Fitting a nanobody to an exposed strand of HypA

An exposed protein strand poses an awkward chemical problem. Its backbone offers hydrogen bonds only to a partner held in the right register, while the charged and greasy side chains around it must be accommodated as well. The site considered here, on the hydrogenase maturation factor HypA from Sulfobacillus thermosulfidooxidans, consisted mainly of strand residues, bordered by a helix and loops. All structures and outcomes below came from prediction rather than measurement, and real binding may differ.

Target sequence: MHELSLAIPISEYVLQESQGRNVEEIVLDVGMLSGIVPDALDLALQVVLQGTCAEEARITYEWQDGEGQCRFCNTRFPMKDVLDVCPGCGQMGAKILSGTQIRLTGLRFSPRRDTSQGEKPSTPMASNNPLQG

Starting nanobody: QVQLVESGGGLVQPGGRLRLSCAASGFTFSILEMQWYRQSPGTERELVAAINIRSGATDYGDSVKGRFTISRDNAKTTVYLEMNSLKPEDTATYYCSAELRYSRYWGRGTQVTVSS

Predicted structure:
Amino acid sequence: MHELSLAIPISEYVLQESQGRNVEEIVLDVGMLSGIVPDALDLALQVVLQGTCAEEARITYEWQDGEGQCRFCNTRFPMKDVLDVCPGCGQMGAKILSGTQIRLTGLRFSPRRDTSQGEKPSTPMASNNPLQG
Amino acid sequence: QVQLVESGGGLVQPGGRLRLSCAASGFTFSILEMQWYRQSPGTERELVAAINIRSGATDYGDSVKGRFTISRDNAKTTVYLEMNSLKPEDTATYYCSAELRYSRYWGRGTQVTVSS
Repeated sequence: MHELSLAIPISEYVLQESQGRNVEEIVLDVGMLSGIVPDALDLALQVVLQGTCAEEARITYEWQDGEGQCRFCNTRFPMKDVLDVCPGCGQMGAKILSGTQIRLTGLRFSPRRDTSQGEKPSTPMASNNPLQG
Repeated sequence: QVQLVESGGGLVQPGGRLRLSCAASGFTFSILEMQWYRQSPGTERELVAAINIRSGATDYGDSVKGRFTISRDNAKTTVYLEMNSLKPEDTATYYCSAELRYSRYWGRGTQVTVSS
């Protein structure tokens, strides 16, 4: 399934960035031209995150219009479907400039980690190991 | 809502300079650290620079030390990345990130292209 192949790397990044904290919310920035079906991706993430600190996380989708550039008249225009026609000349098949991606853009953790001193800044400044990935 | 907006990217010749900005808005809790990451197609995100907002302490990835400088404008919650002596391998989408006590956020990125 396409969504499962997306869910695995997303879940790996979520779990890496959580550092064992309970994840309440995962925010995904999703391009309109990505072909992502939220119900299918929700199910795939639920499967992959089962038994983890993110298994109960709510998935929030923030949608972004795609952008295309007409190959015939060079008009740039917003796109919601790859089959959208150029408003300048009516031709199909615009070059896709953006809107095919999905990105993790936010994580929210449980405040239940109620230490008396609060949590210290969690990330030491890394110089030669930028992400645990 | 919470927003991180990067700007200042563009096309530049090798040896050139750019300054990236990341404006943070809508945050109701204190930001502890801000970072710049970059990613080229087919690679993992790479940490470029980080700044502790309270102390001002900075850190840099090995490939950019001495060439890039991260700084902040506390009055506007804006973080800058000054990029000098740019090389073709610096070509990437540059992402701003904010770390808070209970959350992390990433911006949508700005493209930097260094043409050889």

Numbering runs sequentially along each chain, without an antibody numbering scheme. At the start, the binder's Y102, R104 and W106 made backbone hydrogen bonds to the target's F109, L107 and T105, respectively. In the binder's framework, W106 also lay against target E17 and L104 through L107, Y95 hydrogen-bonded to target R103, and R108 formed a salt bridge with target D29. Every step altered the current lead, initially this design, and was compared with it.

The first step combined I51→L in CDR2 with S103→R and R104→Y in CDR3. I51 had no stable contact, S103 grazed target L107 through F109, and R104 added a salt bridge with target E17 to its backbone bond. The variant came out behind in the prediction and could not be placed with confidence. Crowding by two bulky residues beside the strand was one possible cause.

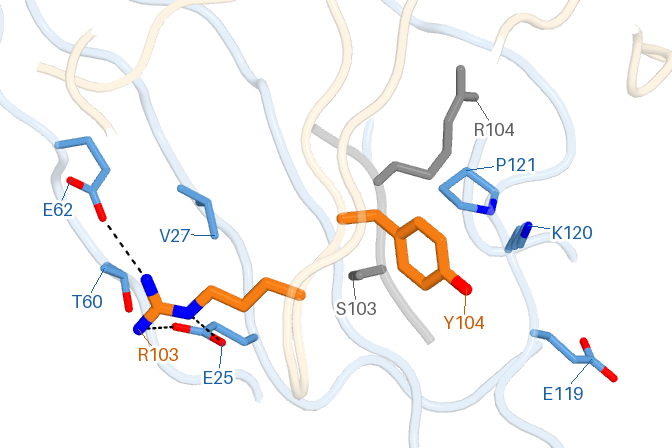
Binder R104→Y and S103→R with target E25, V27, T60, E62 and E119 through P121; in the close-ups, old side chains are gray, new ones orange and target residues blue. Each close-up shows one of several predicted models, with close polar atoms joined by dashes; the description keeps to bonds found in a majority of the models.

Next came N52→I, at a CDR2 position that made no lasting contact with the target. This change was computed to be unfavorable, and no reliable binding mode emerged. The contacts offered no explanation.

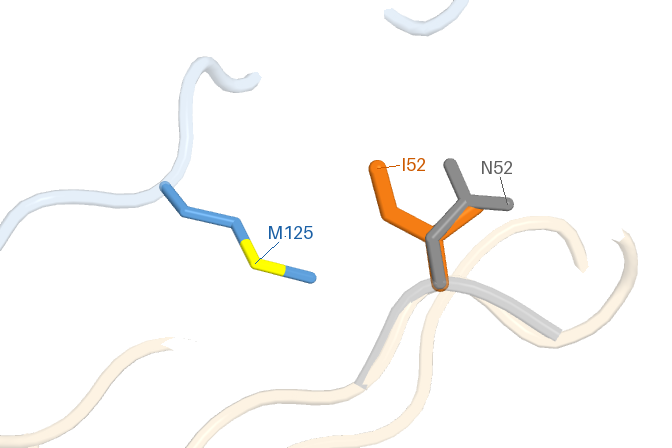
Binder N52→I, overlaid on the earlier pose, with target M125.

E33→S, Y102→N and Y105→F were then introduced together. E33, in CDR1, lay off the interface; Y102 bonded to the backbone of target F109 and rested on P111; Y105 brushed target T105 and G106. The result was expected to be a weaker binder, with an uncertain placement. Responsibility could not be divided among the three changes.

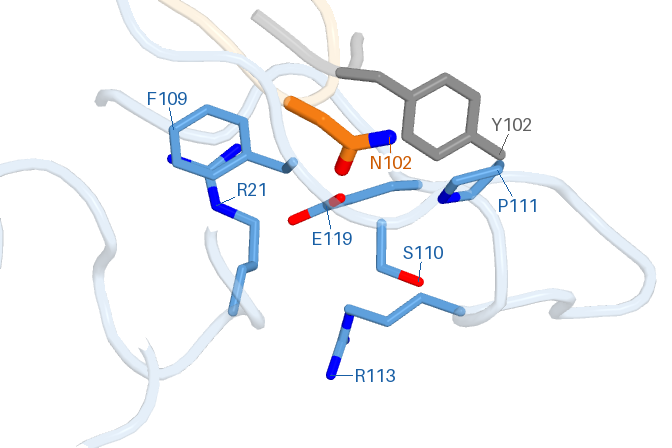
Binder Y102→N, overlaid on the earlier pose, near target F109, S110 and P111.

R101→K replaced a CDR3 arginine that only skimmed target R21. The prediction put this variant ahead, and it became the current lead. The binder shifted, and K101 made no persistent contact. Withdrawing one arginine from the neighborhood of another may have eased repulsion, although lysine kept the positive charge.

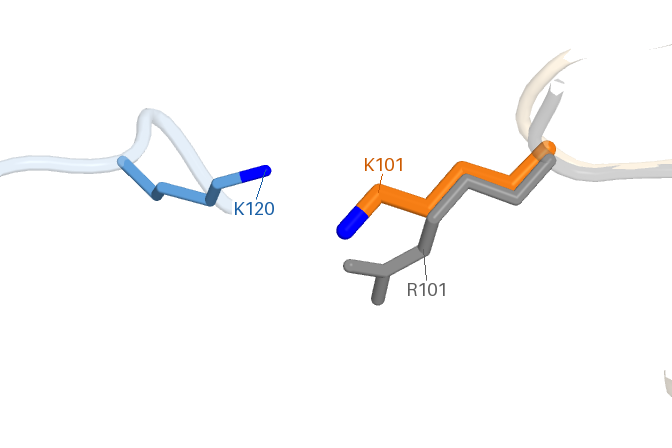
Binder R101→K, with the old binder overlaid on the new pose, and target K120.

Y102→N was then tried alone, removing the ring that lay on target P111 from the residue bonded to F109. It was computed to be favorable and was carried forward. The pose moved again, and N102 kept the backbone bond while losing the P111 contact. The ring was evidently dispensable, and a small polar residue may have suited this stretch of loop better. The earlier setback therefore probably owed more to the accompanying changes, or to the different background.

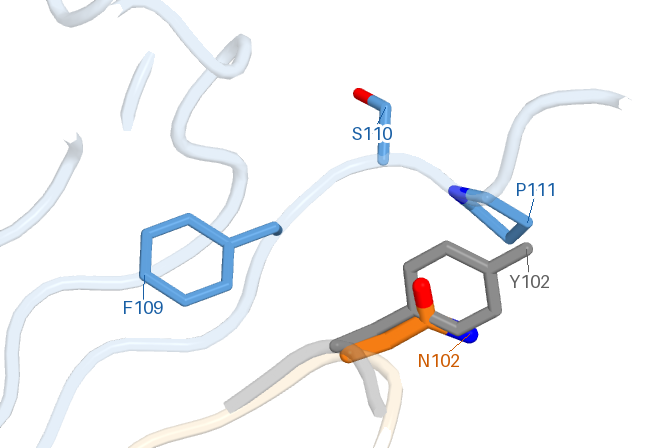
Binder Y102→N, with the old binder overlaid on the new pose, beside target F109, S110 and P111.

The next step joined A50→P, N102→L, R104→W and Y105→R. A50 in CDR2 made no regular contact, N102 bonded to target F109, R104 engaged target E17, L107 and now F109, and Y105 lay against target G106. This design fell far behind in the prediction and had no dependable pose. Three strand-facing residues had changed at once, and proline could also have distorted the nanobody's own backbone.

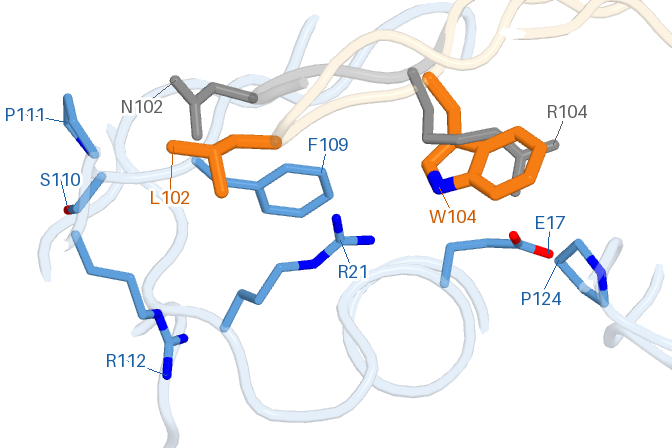
Binder N102→L and R104→W, overlaid on the earlier pose, with target E17, R21 and F109 through R112.

Y105→E altered only the tyrosine resting on target G106. It was computed to be strongly unfavorable, and the binder could no longer be confidently positioned. Glycine has no side chain and leaves a flat patch of backbone that a ring can cover. Glutamate probably lost that cover and brought a charge to a place with no obvious partner for it.

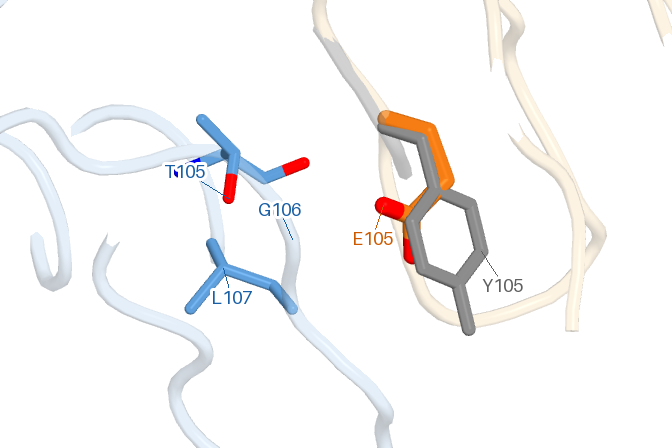
Binder Y105→E, overlaid on the earlier pose, beside target T105, G106 and L107.

R54→G and S55→G in CDR2 were combined with E99→D and N102→Y in CDR3. Of the old residues, only N102 consistently met the target, at the backbone of F109. A much weaker binder was expected, and its placement was unresolved. Restoring the tyrosine undid an earlier gain, and adjacent glycines may have loosened CDR2, but their shares could not be separated.

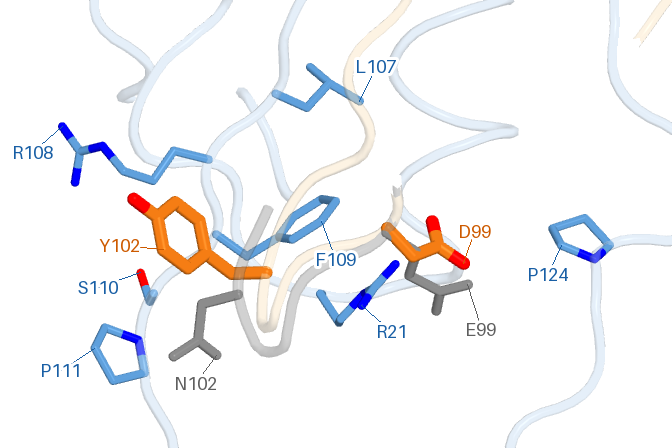
Binder N102→Y and E99→D, overlaid on the earlier pose, with target R21 and L107 through P111.

Another step brought together A50→H, K101→W and S103→F. A50 and K101 had no sustained contacts, whereas S103 now sat against target R108. The variant came out well behind in the prediction, without a trustworthy pose. All three side chains had grown, and phenylalanine may have been too large for the space beside target R108.

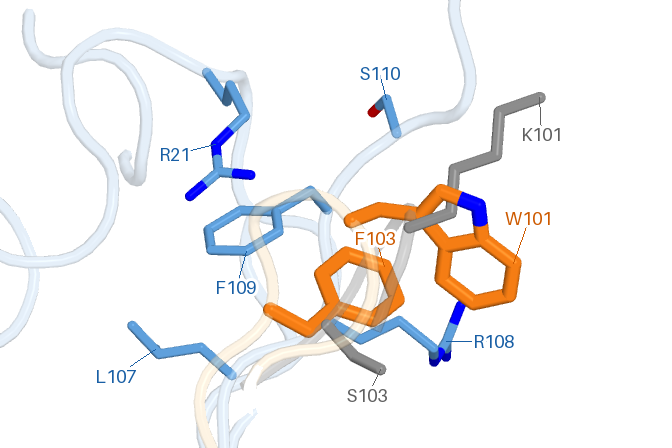
Binder K101→W and S103→F, overlaid on the earlier pose, with target R21 and L107 through S110.

E33→Q, S103→H and Y105→G followed. E33 remained clear of the target, while S103 and Y105 touched target R108 and G106, respectively. The combination was computed to be highly unfavorable, and no convincing complex was obtained. Added bulk at binder position 103 and loss of the ring at 105 were both plausible causes.

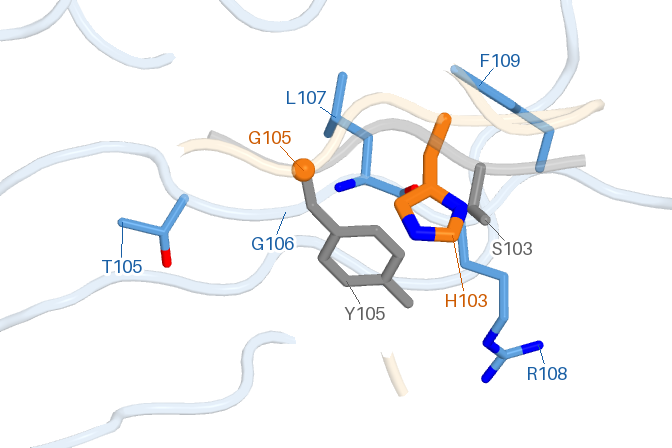
Binder S103→H and Y105→G, overlaid on the earlier pose, along target T105 through F109.

D59→E, S103→A and R104→I were tested next. D59 in CDR2 had no stable contact, S103 touched target R108, and R104 held its salt bridge to target E17, backbone bond to L107 and contact with F109. This variant was expected to be a stronger binder and became the current lead. In the shifted pose, E59 stayed off the interface, A103 still touched target R108, and I104 kept the L107 bond and F109 contact without the salt bridge. Isoleucine favors strand conformations and is a natural neighbor for phenylalanine, which may have helped, though no change was isolated.

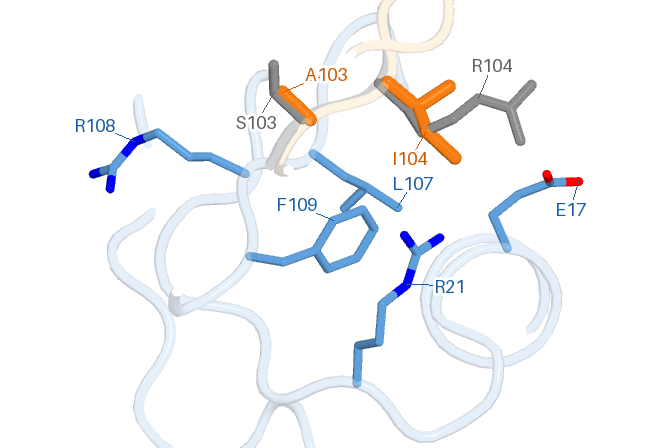
Binder R104→I and S103→A, with the old binder overlaid on the new pose, near target E17, R21 and L107 through F109.

S30→N and L32→D in CDR1, G56→L in CDR2 and K101→E in CDR3 all replaced residues lacking any regular target contact. Together they came out ahead in the prediction and were retained. The pose adjusted, and only E101 reached the target, just grazing R21. An acid would be expected to suit that arginine's surroundings, but so faint a contact did not explain the gain.

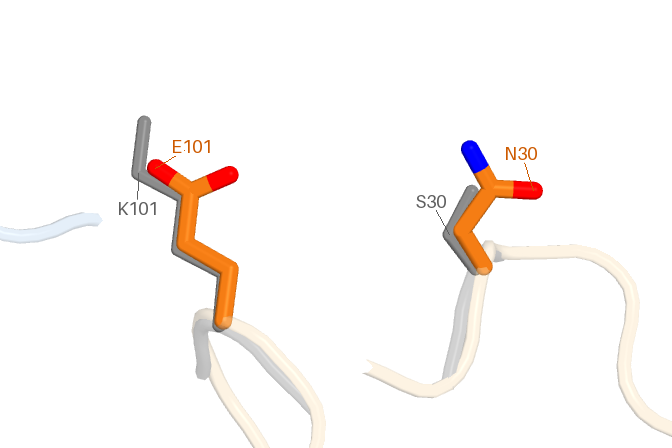
Binder S30→N and K101→E, with the old binder overlaid on the new pose and no target residue near enough to draw.

I104→L exchanged the residue bonded to target L107 and touching F109 for its isomer. The prediction was essentially unchanged, so the current lead kept isoleucine. L104 preserved both interactions and also touched target E17, while a shift brought binder R45 against target P124 and binder E99 against target K120. These extra contacts brought no clear benefit, suggesting that either aliphatic shape served.

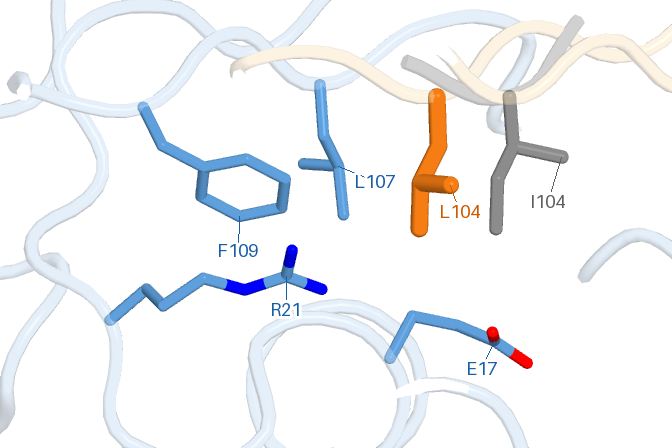
Binder I104→L with target E17, R21, L107 and F109.

A50→P was then paired with N102→E, I104→V and Y105→L. A50 was off the interface, N102 bonded to target F109, I104 met target L107 and F109, and Y105 covered target G106. The computed effect was markedly unfavorable, leaving the binding mode in doubt. The proline or the missing ring could have been responsible, as could the other two changes.

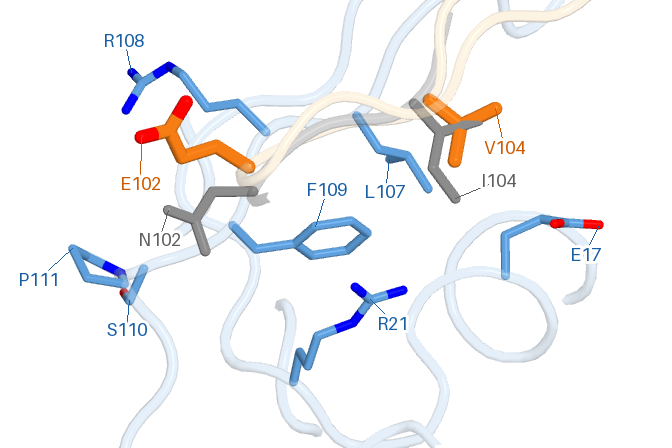
Binder I104→V and N102→E, overlaid on the earlier pose, with target E17, R21 and L107 through P111.

E59→N, N102→I and I104→T altered one residue away from the target and the two that bonded to target F109 and L107. The prediction placed this design far behind and gave it no secure pose. Making binder position 102 hydrophobic and 104 polar may have mismatched both with their surroundings.

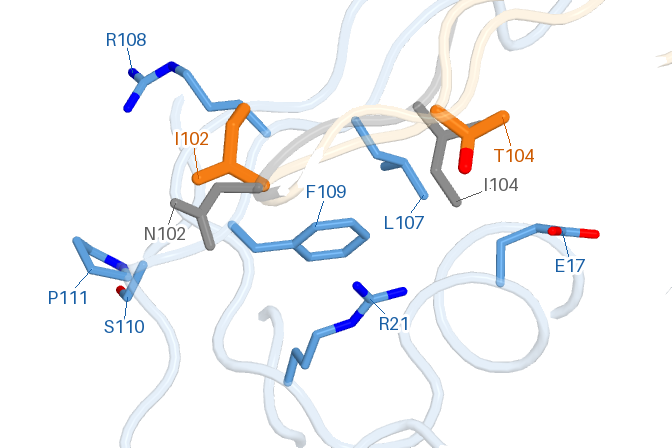
Binder N102→I and I104→T, overlaid on the earlier pose, with target E17, R21 and L107 through P111.

E59→S was combined with N102→D, I104→V and Y105→W, replacing a residue with no lasting contact and those engaging target F109, L107 and G106. The variant was expected to be a weaker binder. It did retain a pose, somewhat shifted, in which S59 stayed clear, D102 and V104 kept their predecessors' contacts, and W105 spread over target V27, T105 and G106. Binder W106 gained a backbone hydrogen bond to target T105, but binder R108 came up against the like-charged target R103. That repulsion may have outweighed the broader packing.

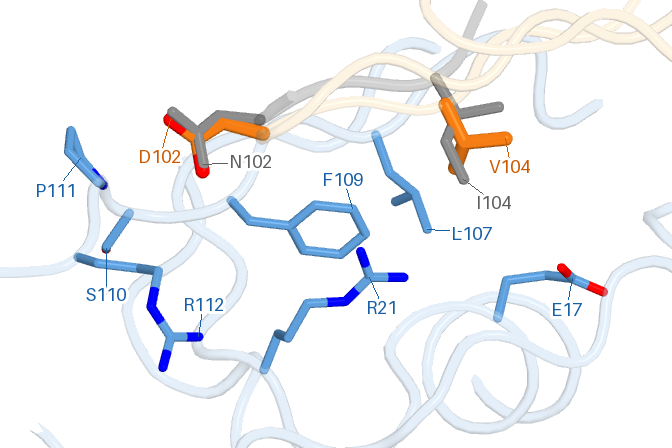
Binder I104→V and N102→D with target E17, R21, L107 and F109 through R112.

The best design overall was thus the one that introduced E101. It carried N30, D32, L56, E59, E101, N102, A103 and I104, and came out far ahead of the start in the prediction, with a confidently modelled interface. Its framework R45 formed a salt bridge with target E17, which had originally paired with binder R104.

Final nanobody: QVQLVESGGGLVQPGGRLRLSCAASGFTFNIDEMQWYRQSPGTERELVAAINIRSLATEYGDSVKGRFTISRDNAKTTVYLEMNSLKPEDTATYYCSAELENAIYWGRGTQVTVSS

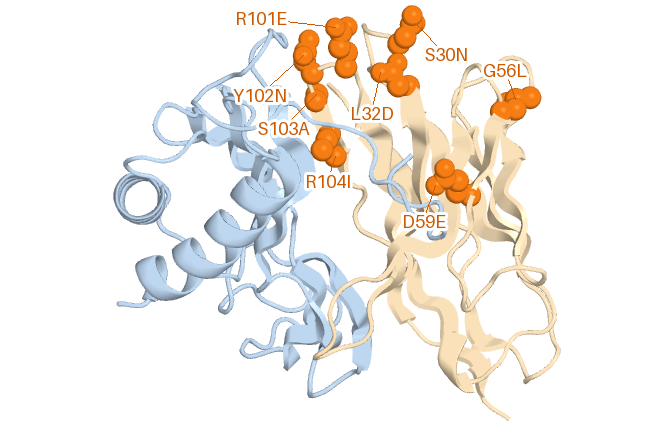
The final complex, with the target pale blue, the binder pale orange and side chains that differ from the start shown as orange spheres.

The predictions favored a binder that paired its backbone with target T105, L107 and F109 through binder positions 106, 104 and 102. Along this stretch they favored a small polar asparagine at 102, a small residue at 103 beside target R108, isoleucine or leucine at 104 against target F109, and tyrosine at 105 over target G106. The framework, never varied, supplied the rest: W106 lay across the strand, Y95 touched target R103, and R45 and R108 met the target's acidic E17 and D29.

The clearest thing to avoid was glutamate in place of binder Y105. Bulk at 103, large aromatics at 104, hydrophobic residues at 102 and like charges near target R103 were also disfavored, though mostly on the evidence of combined changes. Even residues off the interface, such as binder N52, could not be assumed free to vary, and additional contacts did not by themselves improve predicted binding.